User: The target is the PNT domain of human GA-binding protein alpha chain.

Target sequence: AALEGYRKEQERLGIPYDPIQWSTDQVLHWVVWVMKEFSMTDIDLTTLNISGRELCSLNQEDFFQRVPRGEILWSHLELLRKYV

Starting minibinder: PPSRSLSGRLSAARLRRLLALVESVDDNPELRDLLLDFIAEVLERHPYARGDPRIRRPARAFLRKAEETGYRAAARIFRRFLAA

Expert: All structures and outcomes here are computed predictions, with no experiment behind them.

User: Can the V25Y+R45H candidate out-bind the starting design?

Expert: No, it is predicted to fall far short. Binder V25 only grazes target D25, whereas Y25 hydrogen-bonds to it and rests against target L28. However, binder N28 and L21 lose their own contacts with those residues, and H45 gives up the arginine's hydrogen bond to target S39. Either substitution could be responsible. The starting design remains the current lead.

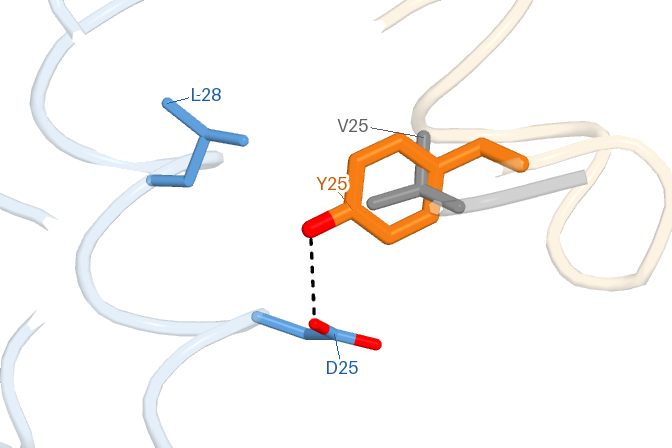
V25Y near target D25 and L28, with the old side chain gray, the new one orange and target residues blue. Dashes in these pictures mark polar contacts in a single prediction; the text follows the consensus of the predictions, so the two can differ.

User: Suppose R14M+L21F goes in. What happens to binding?

Expert: Predicted binding decreases. Binder F21 keeps the leucine's contacts with target L28 and L45 and adds T46, but M14 cannot replace the arginine's hydrogen bond to the target T41 backbone. New hydrogen bonds from binder S7 apparently do not compensate, and the pair is dropped.

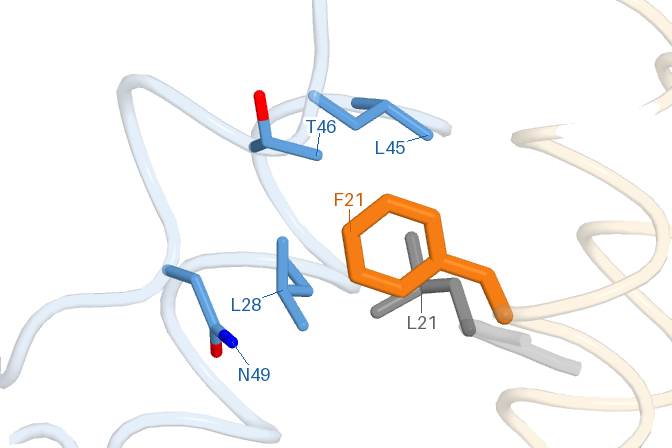
L21F among target L28, L45, T46 and N49.

User: Quick question: does G8N+E30D+F38K improve binding?

Expert: No, it is predicted to bind far worse, with no reliable placement on the target. In the current lead, binder G8 hardly meets the target, E30 forms a salt bridge with target R12, and F38 nestles among target V32, M35, K36 and L45. A charged lysine probably suits that largely hydrophobic patch poorly, and the shorter aspartate may miss R12.

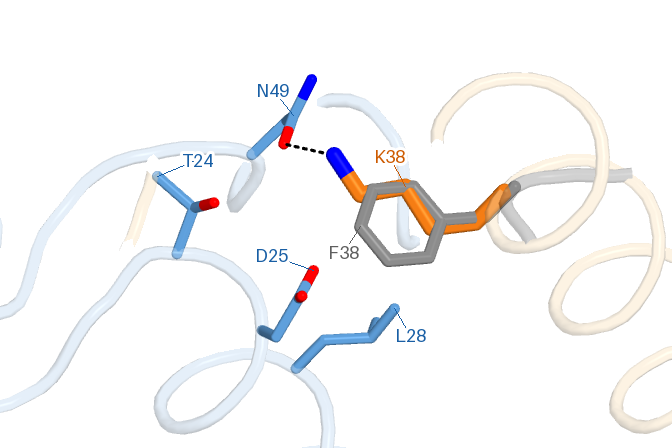
F38K with target T24, D25, L28 and N49, the old binder overlaid on the new pose.

User: Pick the word for binding with S5P+Y71S: stronger or weaker?

Expert: Slightly stronger, in the prediction. Both positions lie in binder loops without lasting target contact before or after, and binder L35 loses touch with target V32, so the contacts do not explain the gain. This candidate becomes the current lead.

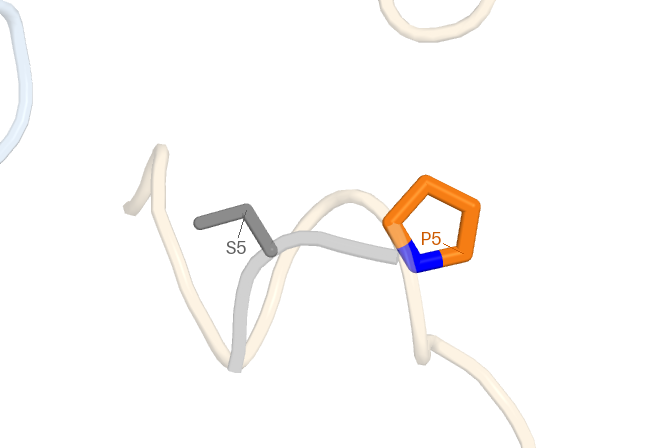
S5P, the old binder overlaid on the new pose, with no target residue near enough to draw.

User: Would the binder bind better or worse after D26P+F38Y?

Expert: Neither; predicted binding is similar. Binder Y38 stays against target V32, M35 and K36, trading L45 for M40, whose backbone it hydrogen-bonds. Loop position 26 stays off the interface, while binder R17 loses its salt bridge to target D44. Gains and losses may cancel, and neither substitution is kept.

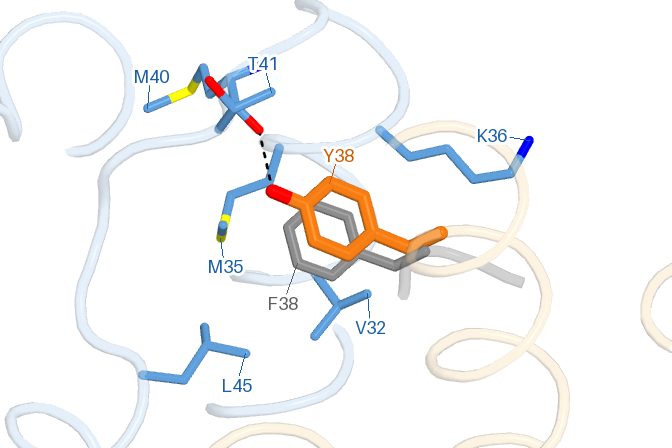
F38Y among target V32, M35, K36, M40, T41 and L45.

User: Can L21F+F38V+R45S out-bind the current lead?

Expert: No, it is expected to fall far short, and its docking is uncertain. Binder L21 normally meets target L28 and L45, and R45 lies against target S39 and T41. Valine is probably too small to cover the hydrophobic patch beneath binder F38, though the three effects cannot be separated.

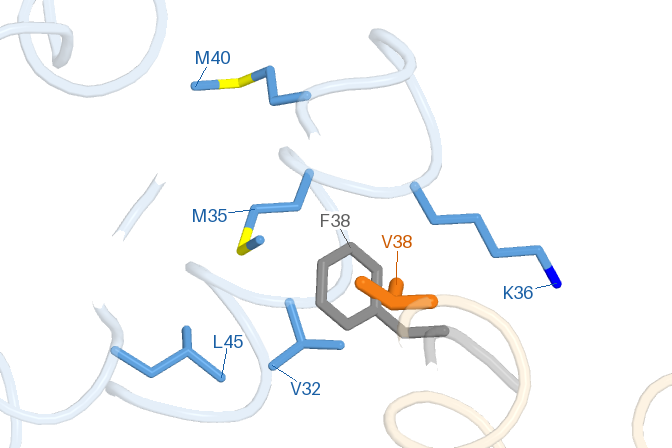
F38V with target V32, M35, K36, M40 and L45.

User: What happens to binding if R14Q+E30Q+E41Y is introduced?

Expert: Computed binding decreases sharply, leaving no dependable pose. In the current lead, binder R14 hydrogen-bonds to the target T41 backbone, while binder E30 and E41 pair with target R12 and K36. Removing all three charges plausibly weakens polar links on both binding helices.

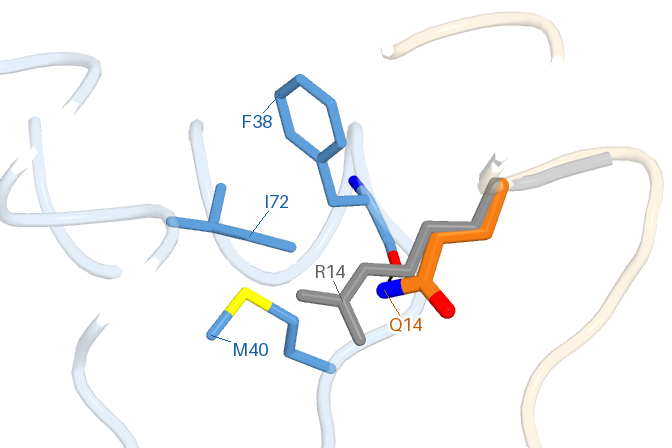
R14Q with target F38, M40 and I72, the old binder overlaid on the new pose.

User: Does L18T+L34M+F38D make the binder bind better?

Expert: No, it is predicted to bind worse. Binder T18 loses the leucine's packing against target L45, M34 keeps target H29 and V32 but loses W33 and K36, and D38 only brushes the patch the phenylalanine covers. Lost hydrophobic contact likely outweighs a new salt bridge from binder R9 to target D42.

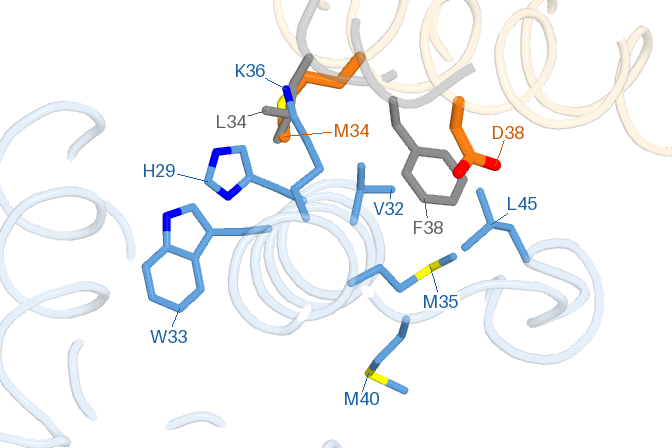
L34M+F38D with target H29, V32, W33, M35, K36 and L45.

User: Stronger or weaker binding with L34I+F38Y?

Expert: Much weaker, by prediction, with no trustworthy pose. Binder L34, on the second helix, normally fits against target H29, V32, W33 and K36. Since F38Y is tolerated alongside D26P, suspicion falls on isoleucine, whose branch next to the backbone may fit this site poorly.

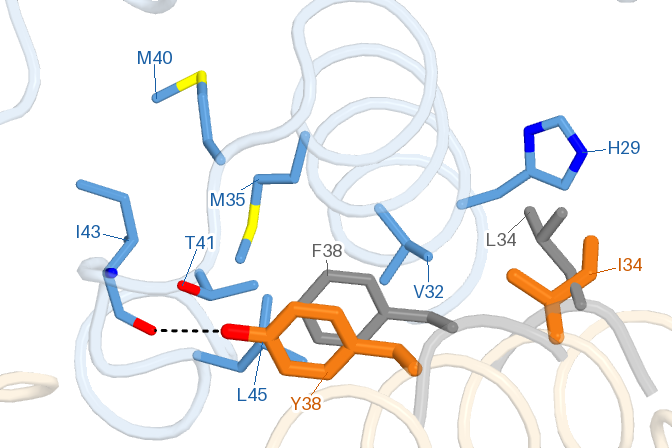
L34I+F38Y with target H29, V32, M35, M40 and L45.

User: Would binding be better or worse after F38Y+E41A+I55V?

Expert: Worse, the prediction suggests. Binder Y38 retains target V32, M35 and L45 and hydrogen-bonds to the target I43 backbone. Position 55, in the binder's third helix, stays clear of the target. A41 loses the glutamate's salt bridge to target K36, which Y38 also leaves, so reduced contact with that lysine may contribute.

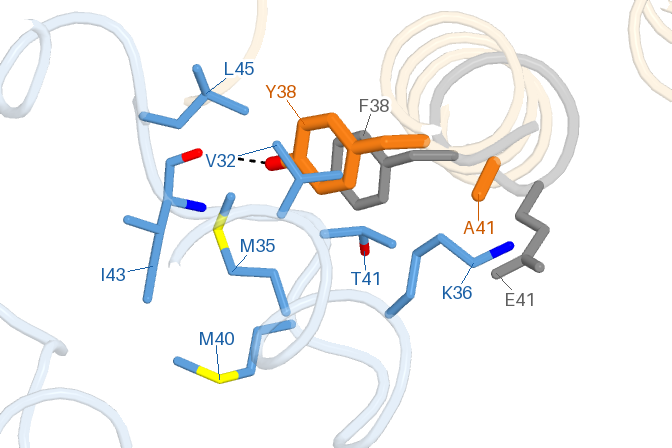
F38Y+E41A with target V32, M35, K36, T41, I43 and L45.

User: Can R17H+L18I+L34D out-bind the current lead?

Expert: No, it falls far short in the model, and its placement is unresolved. The substitutions affect binder R17, which pairs with target D44, and L18, which leans on target L45. They also put a charge where binder L34 covers target V32 and W33, probably a costly place to bury one.

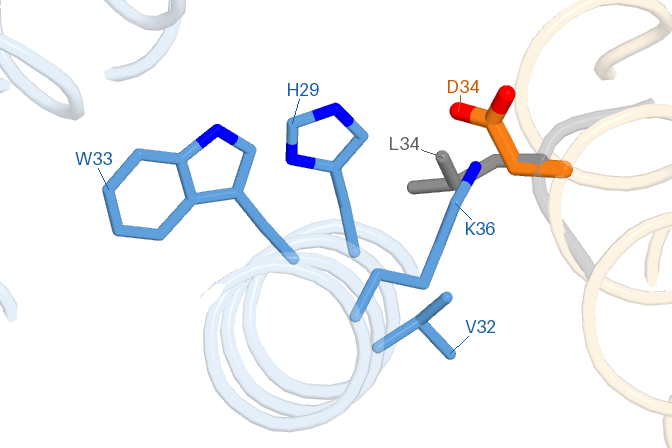
L34D with target H29, V32, W33 and K36.

User: Say D37Q+F38M is introduced. What happens to binding?

Expert: Predicted binding drops steeply, without a credible bound arrangement. Binder D37 and F38 both touch target K36 in the current lead. Methionine is hydrophobic but lacks the broad, rigid ring, so position 38 may need shape as well as greasiness, although D37Q could share the blame.

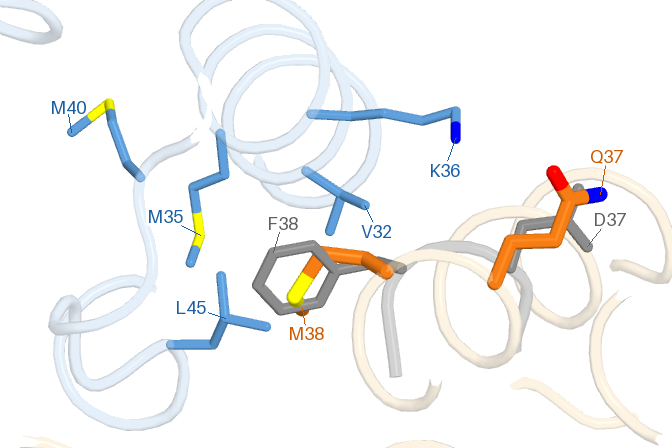
D37Q+F38M with target V32, M35, K36, M40 and L45.

User: Quick question: does N28D+E30D+L34F help binding?

Expert: No, modelled binding is far worse, and the new contacts cannot be read reliably. Binder N28 normally hydrogen-bonds to target D25, which an aspartate could repel. Binder D30 may be too short for target R12, and a ring at 34 may crowd the target helix.

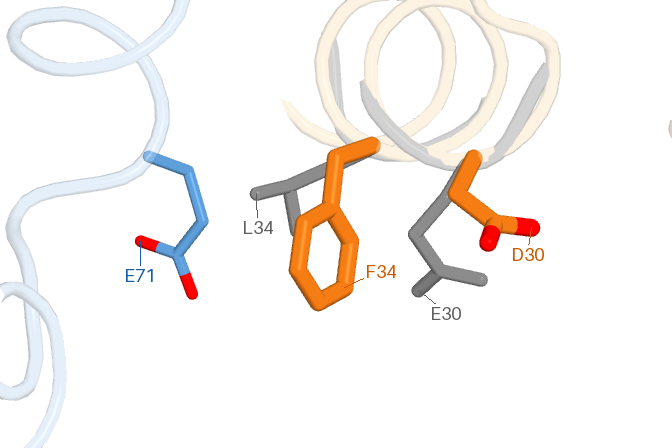
E30D+L34F with target E71, the old binder overlaid on the new pose.

User: Which word fits binding with L18I+F38Y+I55V: stronger or weaker?

Expert: Slightly stronger, as computed. Binder Y38 keeps target V32, M35 and K36 and adds a hydrogen bond to the target M40 backbone. Binder I18 loosens contact with target L45, and V55 remains outside the interface. The hydrogen bond may help, but it also appears in the tied D26P+F38Y candidate, so the cause is unclear. All three substitutions join the current lead.

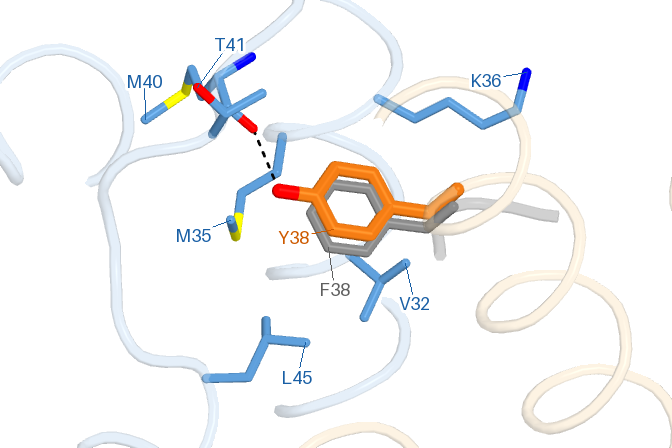
F38Y beside target V32, M35, K36, M40, T41 and L45.

User: Would the binder bind better or worse after I18L+L34M+P58A?

Expert: Better, according to the prediction. The restored binder L18 settles against target L45 and T46, and flexible M34 keeps target H29, V32 and W33 while regaining K36. Position 58 has no steady target contact either way, though replacing proline may stabilize the binder's third helix. Binder E41 loses its salt bridge to target K36, so that link seems dispensable. No substitution earns sole credit, and all three are carried forward.

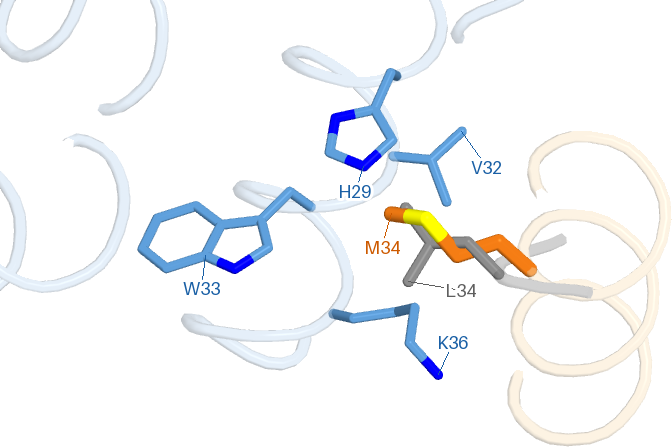
L34M against target H29, V32, W33 and K36.

User: Can S3P+D37E+H46N out-bind this current lead?

Expert: No, it is predicted to fall far short. Binder E37 makes a salt bridge with target K36, which D37 only skims, but N46 loses the histidine's contact with target T41, and binder R14 loses a hydrogen bond to the target I43 backbone. Loop position 3 stays off the target. The weaker hold on that target loop may outweigh the added charge pair.

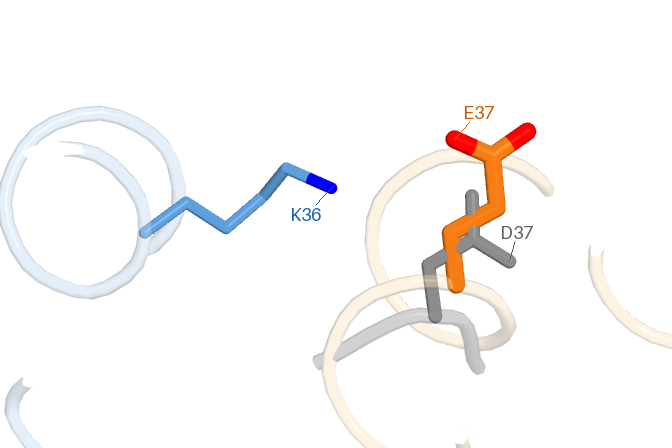
D37E beside target K36.

User: If R17Y+V42Y goes in, what happens to binding?

Expert: Expected binding decreases greatly, and no convincing pose emerges. Binder R17 currently pairs with target D44 and hydrogen-bonds to target T46, while binder V42 sits against target T41. Tyrosine cannot supply the charge at 17 and may be too bulky at 42.

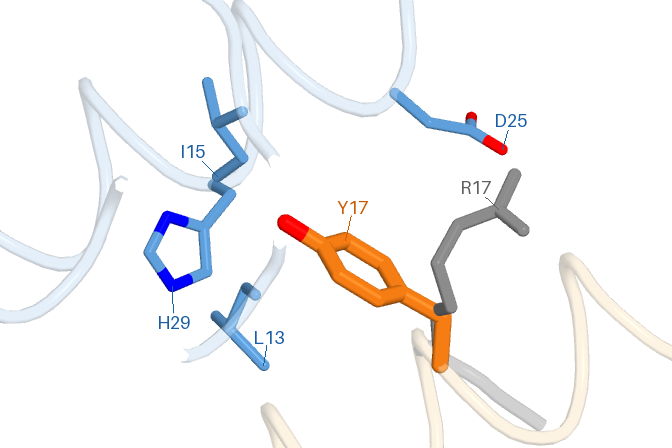
R17Y with target L13, I15, D25 and H29, the old binder overlaid on the new pose.

User: Does M34Y+H46L make the binder bind better?

Expert: No, predicted binding is far worse, with the docking left in doubt. As with phenylalanine, a ring may not fit where binder M34 lies along the target helix. H46L also alters a binder residue touching target T41, so the blame cannot be assigned.

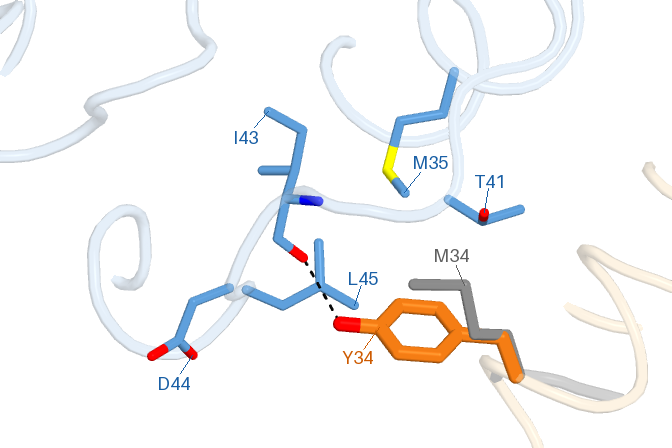
M34Y with target M35, T41, I43, D44 and L45, the old binder overlaid on the new pose.

User: Stronger or weaker binding with L18I+M34I+D37E?

Expert: Much weaker, as modelled. Binder I18 loses the leucine's contacts with target L45 and T46, and binder Y38 also leaves L45. I34 touches the same target residues as methionine, and E37 again pairs with target K36. Since I18 appears in an earlier lead, M34I or D37E may matter more, but the contacts do not show why.

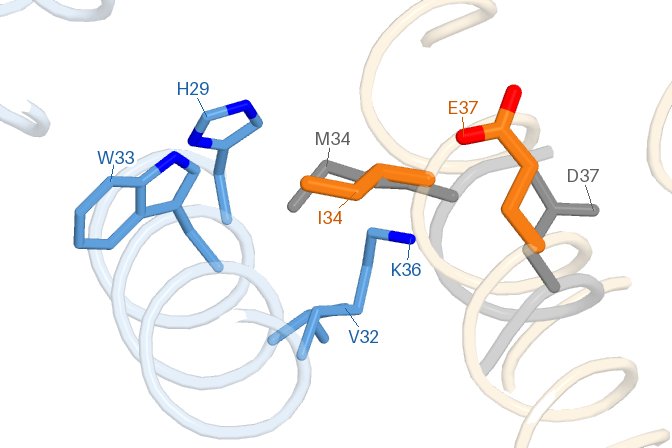
M34I+D37E with target H29, V32, W33 and K36.

User: Which design is best overall?

Expert: The one carrying S5P+L34M+F38Y+I55V+P58A+Y71S. It is predicted to bind far better than the start, with a confidently modelled interface.

Final sequence: PPSRPLSGRLSAARLRRLLALVESVDDNPELRDMLLDYIAEVLERHPYARGDPRVRRAARAFLRKAEETGSRAAARIFRRFLAA

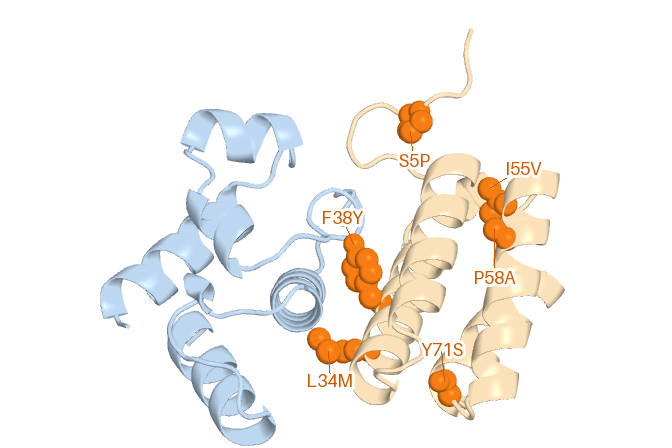
The final complex, with the target pale blue, the binder pale orange and side chains that differ from the start as orange spheres.

User: What does this target want from a binder?

Expert: The predictions favor a hydrophobic center on the binder's second helix: L31 against target L28 and H29, methionine or leucine at 34 over target V32 and W33, and tyrosine or phenylalanine at 38 beside target M35 and L45. Leucines at binder positions 18 and 21 extend that surface from the first helix.

Around it, they favor binder R14 bonding to the target loop backbone, R17 pairing with target D44, N28 bonding to target D25 and E30 pairing with target R12, while binder V42, R45 and H46 gather around target T41.

They disfavor candidates with charge at 34 or 38, isoleucine or a ring at 34, no ring at 38, glutamate at 37, or shortened or neutralized partners for target R12 and D44. Because every candidate combines substitutions, these preferences remain inferences.